Target, a bacterial four-helix bundle protein: MKRSKSIFDKIGALIPGYRGYAERDSRRNCDKLIRNQISEKLSECVLNINNKIKIEIKNSNFDTLQELEECRQKFNILSDKIKYAPYGESSLFGDSQIKEDELQKIYELDFELYSLLQESEKHLAEATILDILIYIGSIETMINKRNNFIKEYK

Starting design, a 64-residue minibinder: MRRRERERKLRELLRAYLDAQKLFDKVMARINSPERKGEISDEEVRIIIRAVIAERAYEKFLAE

Here is the predicted structure of the unmutated complex.
Amino acid sequence: MKRSKSIFDKIGALIPGYRGYAERDSRRNCDKLIRNQISEKLSECVLNINNKIKIEIKNSNFDTLQELEECRQKFNILSDKIKYAPYGESSLFGDSQIKEDELQKIYELDFELYSLLQESEKHLAEATILDILIYIGSIETMINKRNNFIKEYK
Amino acid sequence: MRRRERERKLRELLRAYLDAQKLFDKVMARINSPERKGEISDEEVRIIIRAVIAERAYEKFLAE
Repeated sequence: MKRSKSIFDKIGALIPGYRGYAERDSRRNCDKLIRNQISEKLSECVLNINNKIKIEIKNSNFDTLQELEECRQKFNILSDKIKYAPYGESSLFGDSQIKEDELQKIYELDFELYSLLQESEKHLAEATILDILIYIGSIETMINKRNNFIKEYK
Repeated sequence: MRRRERERKLRELLRAYLDAQKLFDKVMARINSPERKGEISDEEVRIIIRAVIAERAYEKFLAE
């Protein structure tokens, strides 16, 4: 039973042009596509926080503005972190063949990260400061897991 | 903190707070104007947040 194909089909439905990592020549483009997609969603989170700030100002509520601005800055940092991922030369991009178990790991990382961002963005307008901090922490953890998997791939 | 250094820091924080409050008052007057159209600008948001931060920094320093 090949779970990587099931996950791959789900990613393909979400992200047009996602070709996966099975073929070596496609791997850098696939990685760049998913990183840009994640970075763009994080930029959309920045815009959503800006809107929350504007709503608070319209209501003359100034108590949470510093905390909201800090959340906005954290989303920007995460967006830059994934867009300019610093893993350098990884043997993931040079190996002739990636084993099926390793393909499944990177597919799961891409799917889970993208899905977490979709859900976070969907609920951001109604989120409390605590909720937003939880989203940020979860997203950072998933970004770190993905970056470490690629950086340390043998 | 030394007494003279604390007095200099207090004066810095108070001036920053008062300057930011003047800009805050002007921006809020524009935002609340009956003739105001359009969305609050990014510059206006920055001015308001800077004033909130300056006030908190001053109040925190006074409480120490």

The site is a mostly helical patch of the target, with a hydrophobic center (Ile53, Ile57, Phe62) between Lys54 on one side and Asp63, Gln66, Glu67 and Glu69 on the other. The binder covers it with two helices and their connecting loop. Nothing here is measured: the structures are predicted, and every effect on binding reflects how a structure prediction model rates the interface.

Each variant is built on and compared with the parent, the best design so far. Swaps are always in the binder, and the residues they touch belong to the target.

The first variant combines F24Y, I53K and R56K. In the parent, binder Phe24 rests on Phe62 and binder Ile53 on Gln66, while Arg56 hydrogen-bonds to Gln66 and the Asp63 backbone and pairs with Glu67. Computed binding goes down sharply. The model cannot place the binder reliably. Lysine may be unable to reproduce arginine's hydrogen bonds, though any of the swaps could contribute.

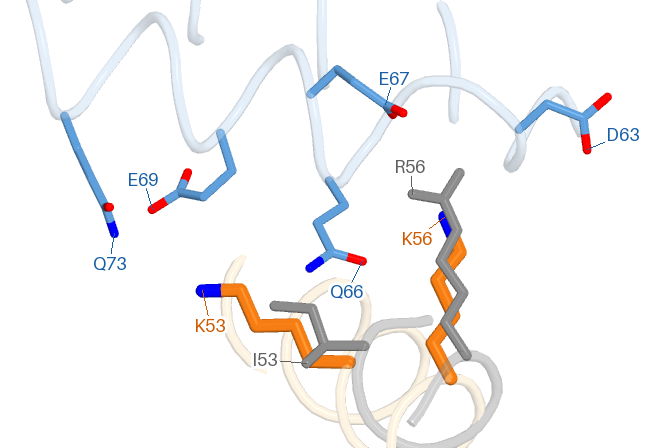
R56K and I53K near target Asp63, Gln66 and Glu67, with old side chains gray, new ones orange and target residues blue. Only one of the repeated predictions is pictured each time, with dashes for its possible hydrogen bonds; the text counts only contacts that most of the models share.

A16I changes a residue with no steady target contact, and V45A trims one that lies against Lys54 and Ile57. Computed binding goes up, and this variant becomes the parent. Ile16 stays off the target, Ala45 only grazes Ile53, Lys54 and Ile57, and binder Arg46 moves near the like-charged Arg72. A smaller residue at 45 may let the helix seat better, but its effect is not separated from that of A16I.

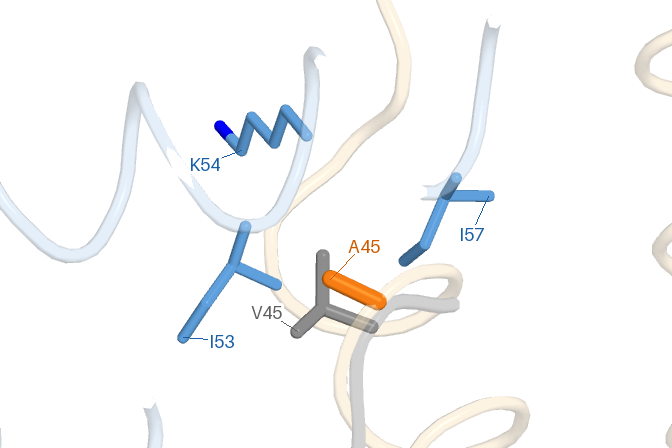
V45A beside target Ile53, Lys54 and Ile57.

F24W, I40F and I49L come together. Phe24 touches Phe62, and Ile49 touches Ile53 and Glu69. Ile40, in the loop, lies against Lys54, Ile57 and Lys58 and makes a backbone hydrogen bond to Lys54. The variant is far inferior by the score. Phe40 keeps the packing but loses that bond, and Leu49 trades Ile53 for Leu65. Binder Met28 leaves Phe62 and Asp42 loses a hydrogen bond to Asn50, suggesting that the added bulk shifts the binder.

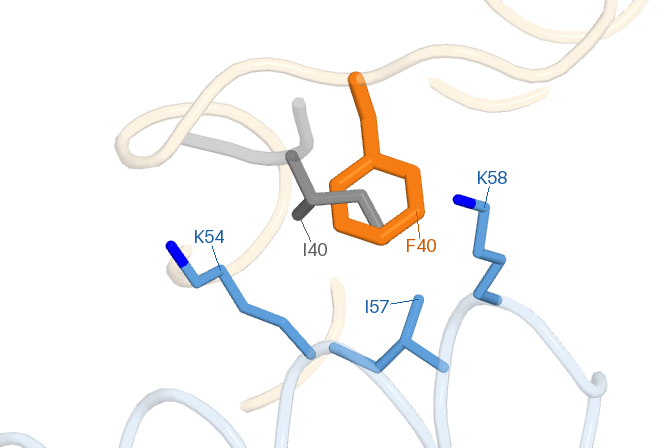
I40F beside target Lys54, Ile57 and Lys58.

I48L, I49Y and R56G alter Ile48, which sits on Ile57 and Phe62, along with Ile49 by Glu69 and Arg56 by Glu67. Computed binding falls steeply, and no dependable pose emerges. Glycine removes the arginine's side-chain bonds and tends to weaken helices, while tyrosine may crowd the center.

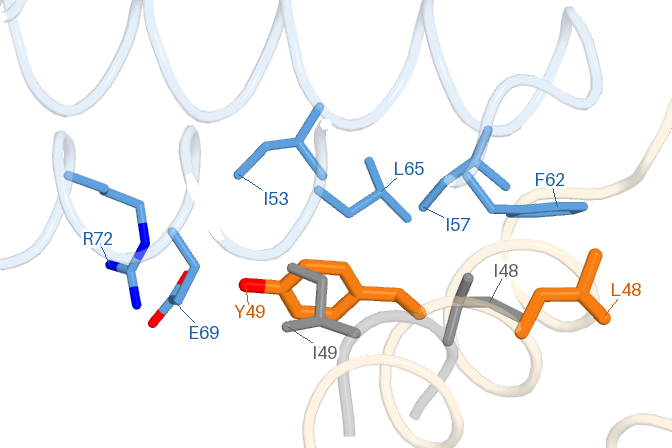
I49Y and I48L near target Ile53, Ile57, Phe62 and Glu69.

F24R replaces the ring on Phe62, and R46Y replaces an arginine that pairs with Glu69 close to Arg72. By the score, the result is inferior. Neither new residue holds a target contact. Losing the salt bridge and the Phe62 packing probably outweighs any relief of repulsion from Arg72.

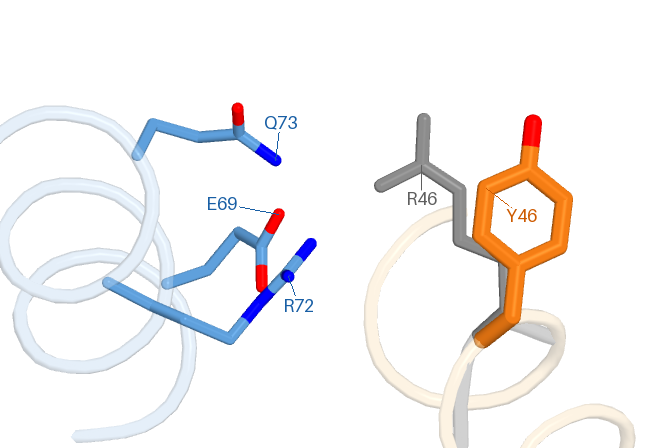
R46Y near target Glu69, Arg72 and Gln73.

I40K and R56Y change the loop residue on Lys54, Ile57 and Lys58 and the arginine on Asp63, Gln66 and Glu67. Computed binding drops a long way, leaving the pose uncertain. Lys40 would bring positive charge to two target lysines, and Tyr56 cannot form a salt bridge, so both are plausible causes.

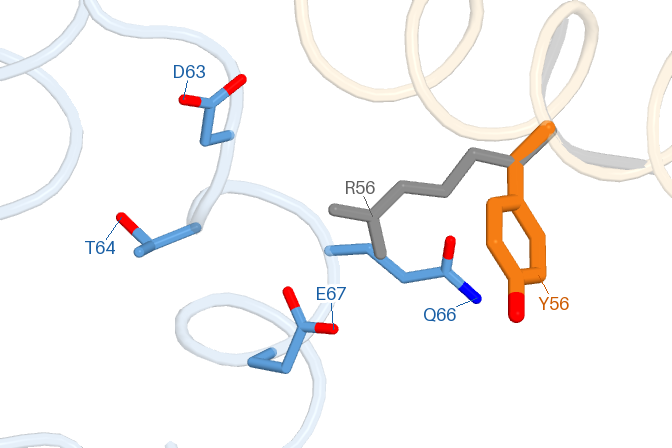
R56Y, laid onto the parent's pose, near target Asp63, Gln66 and Glu67.

I49W, V52F and R56Y put aromatics along the second helix. Ile49 contacts Ile53 and Glu69, Val52 brushes Phe62 and Leu65, and Arg56 holds its polar partners. This combination scores as far inferior, with no reliable placement. The rings may be too large for this face, on top of the loss of the arginine.

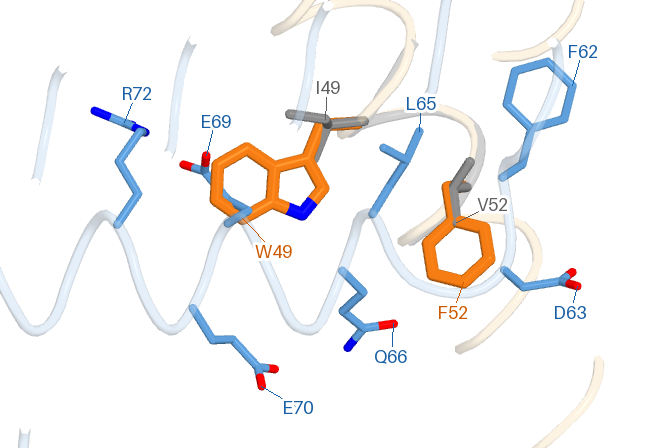
I49W and V52F, laid onto the parent's pose, near target Phe62, Leu65 and Glu69.

F24K and R56Q replace the ring on Phe62 and the arginine that reaches Asp63, Gln66 and Glu67. Computed binding goes down. Lys24 still lies against Phe62, but Gln56 merely skims Gln66. The shorter, neutral glutamine is the likelier cause, since the hydrogen bonds and salt bridge disappear.

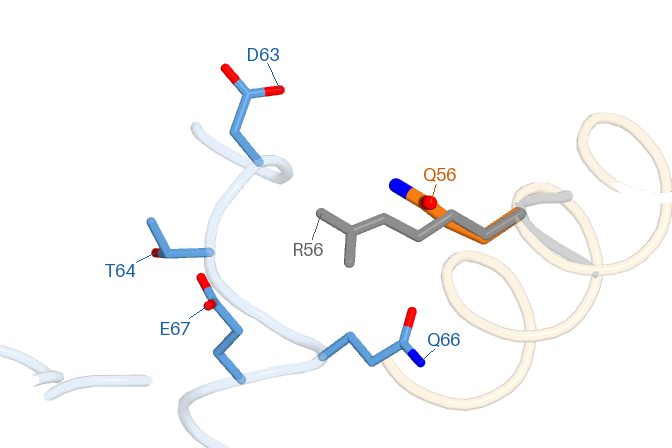
R56Q near target Asp63, Gln66 and Glu67.

D42F, I53V and R56F involve both edges of the site. Asp42 bonds to Asn50 and Lys54, while binder Ile53 and Arg56 meet Gln66, with Arg56 also holding Asp63 and Glu67. A large fall in computed binding follows, and the binder finds no settled position. Phenylalanines can replace neither salt bridge, which probably leaves both edges unanchored.

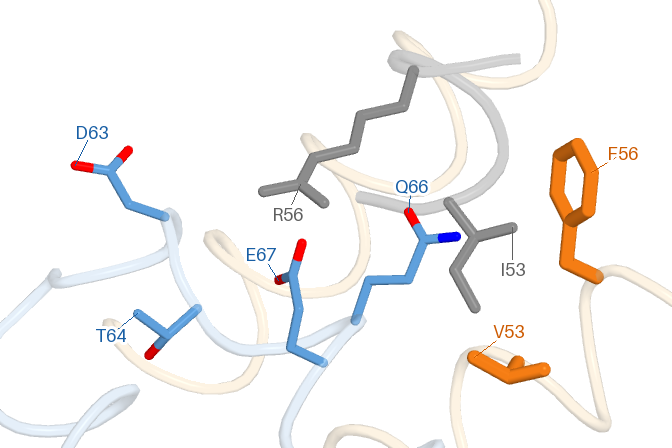
R56F and I53V, laid onto the parent's pose, near target Asp63, Gln66 and Glu67.

D42K and R56N change the partners of Lys54 and Glu67, this time to polar residues. The score marks the variant as far inferior. The binder adopts a different pose, in which neither residue keeps a steady contact. Lys42 would likely repel Lys54, and Asn56 is short and uncharged, so polarity alone seems insufficient.

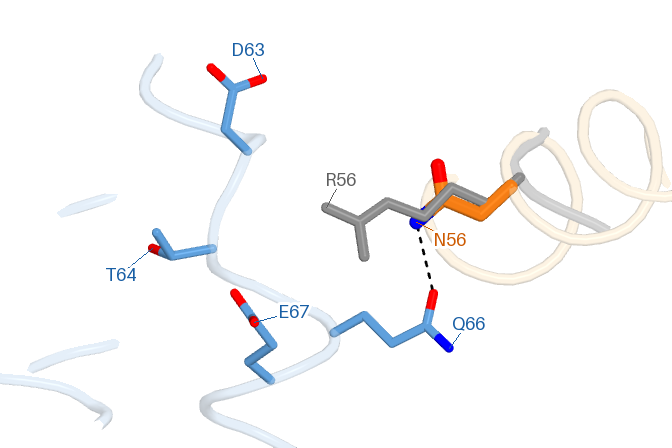
R56N near target Asp63, Gln66 and Glu67.

M28L changes a residue on Phe62, and A45F enlarges the alanine that grazes Ile53, Lys54 and Ile57. Computed binding goes down heavily. Leu28 keeps Phe62, and Phe45 presses on Asn50, Ile53 and Lys54. Although binder Glu39 gains a salt bridge to Lys54, Asp42 loses both its bonds and Ile40 its backbone bond. The ring appears to wedge these polar partners apart.

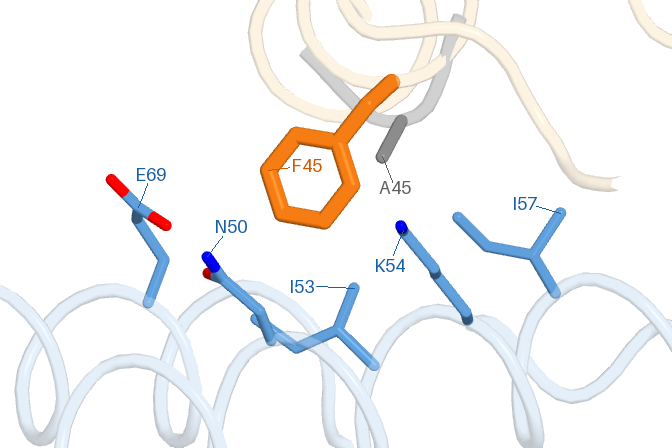
A45F near target Asn50, Ile53 and Lys54.

F24K, on Phe62, is combined with R50K and E59L, at positions with no steady target contact. Computed binding is essentially unchanged, and the parent stays. Positions 50 and 59 remain off the target. Lys24 keeps the Phe62 contact, presumably through its hydrocarbon stem, which supports attributing the earlier F24K/R56Q decline to R56Q.

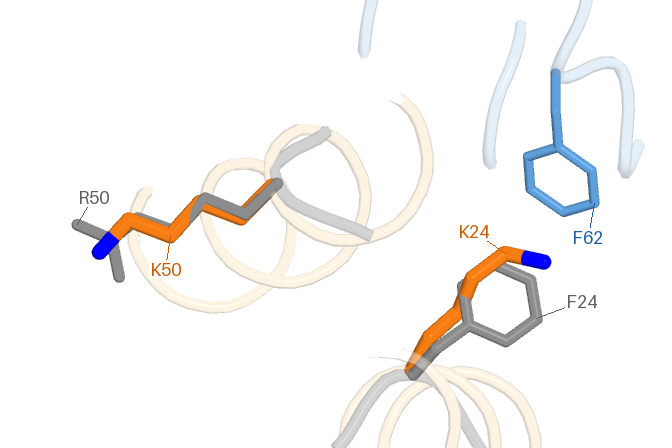
F24K and R50K, with target Phe62.

S41W and I48W replace a loop serine that brushes Lys54 and the isoleucine on Ile57 and Phe62. The pair is far inferior by the score, and the model gives no trustworthy pose. Tryptophan may not fit at the central position 48, though Trp41 could also disturb the loop.

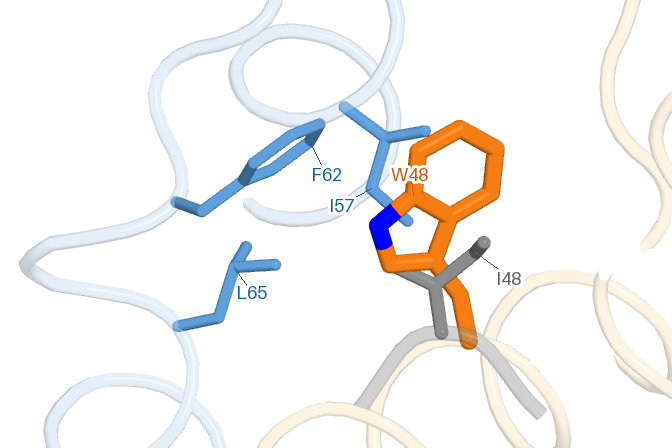
I48W near target Ile57, Phe62 and Leu65.

D42E and V52I each add one carbon. Asp42 bonds to Asn50 and Lys54, and Val52 lightly touches Phe62 and Leu65. Computed binding declines. Ile52 now rests on Phe62, while Glu42 keeps the Lys54 salt bridge but loses Asn50. Aspartate's length may be what lets it serve both partners.

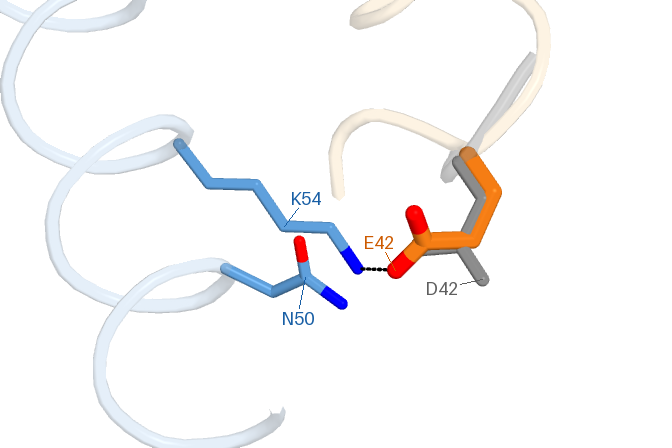
D42E beside target Asn50 and Lys54.

F24L, R46K and I49A shrink the residue on Phe62 and two that contact Glu69, with Ile49 also touching Ile53. Computed binding is much lower, and the placement is unreliable. Alanine may leave too little packing at 49, but the three effects cannot be separated.

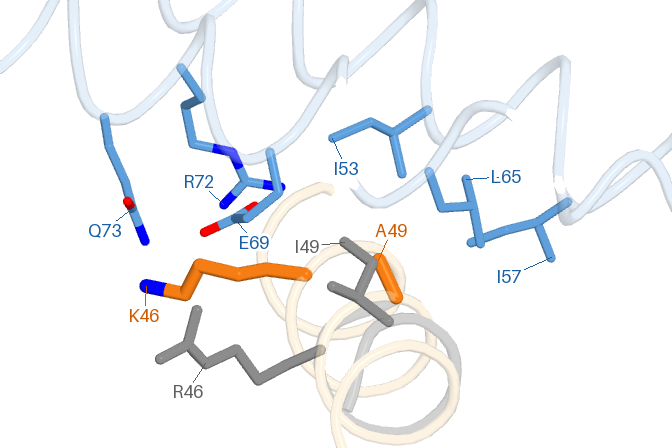
I49A and R46K near target Ile53, Glu69 and Arg72.

I40V, I48V and I49V each remove one carbon. Ile40 contacts Lys54, Ile57 and Lys58, Ile48 contacts Ile57 and Phe62, and Ile49 contacts Ile53 and Glu69. The variant is superior by the score and becomes the parent. Val40 and Val48 keep their partners, Val49 keeps only Glu69, and binder Arg56 loses its hydrogen bond to Gln66. The contacts do not explain the gain, though smaller side chains with the same branching may fit more snugly.

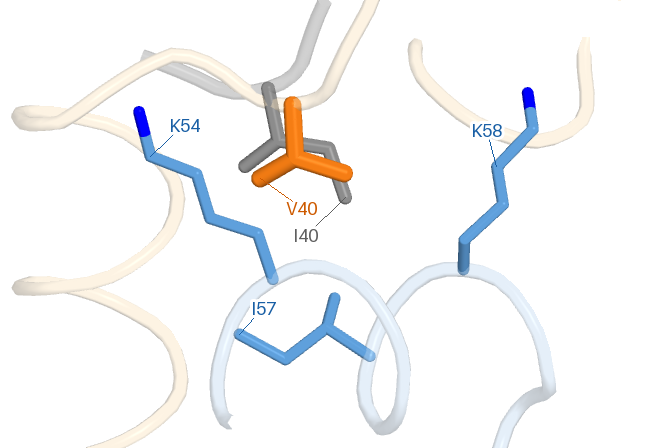
I40V beside target Lys54, Ile57 and Lys58.

F24K is tried on this parent with R30E; Phe24 rests on Phe62, and Arg30 has no steady contact. Computed binding holds about level, so neither swap is kept. Lys24 again lies on Phe62, now joined by binder Val52, and Glu30 stays off the target. A ring at 24 appears dispensable.

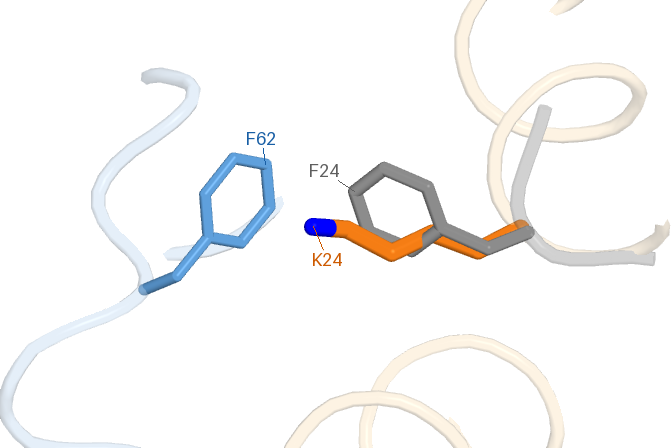
F24K beside target Phe62.

The best design overall carries A16I, I40V, V45A, I48V and I49V. Its predicted interface is confident, and its computed binding is superior to that of the starting design.

Final sequence: MRRRERERKLRELLRIYLDAQKLFDKVMARINSPERKGEVSDEEARIVVRAVIAERAYEKFLAE

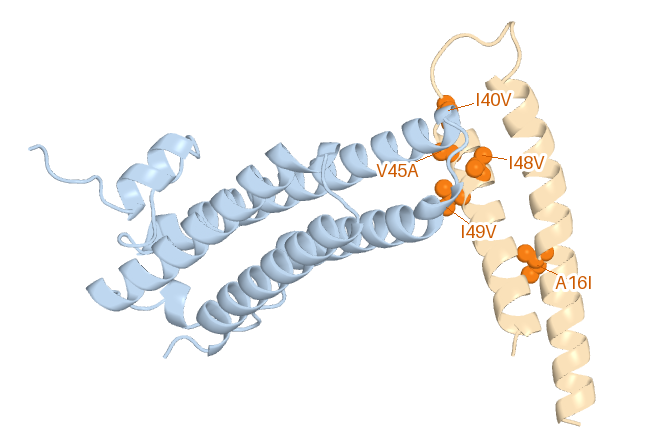
The final complex, with the target pale blue, the binder pale orange and side chains that differ from the start as orange spheres.

The predictions favor a binder with a compact hydrophobic center held between two charged anchors. At one edge, binder Asp42 bonds to target Asn50 and Lys54, helped by the backbone of residue 40. At the other, binder Arg56 bonds to target Asp63 and Glu67, next to binder Ile53 on Gln66. Every variant replacing Asp42 or Arg56 is inferior by the score, though each carries other swaps too.

Between the anchors, the favored binder has valine at 40, 48 and 49 and alanine at 45, with Met28 helping to cover target Ile57 and Phe62. Position 24 accepts phenylalanine or lysine against Phe62, and the noncontacting positions 30, 50 and 59 tolerate the swaps tried. The predictions argue against aromatics at 40, 45, 48, 49 or 52, against added positive charge facing target Lys54, and against extra packing that costs the anchors their bonds.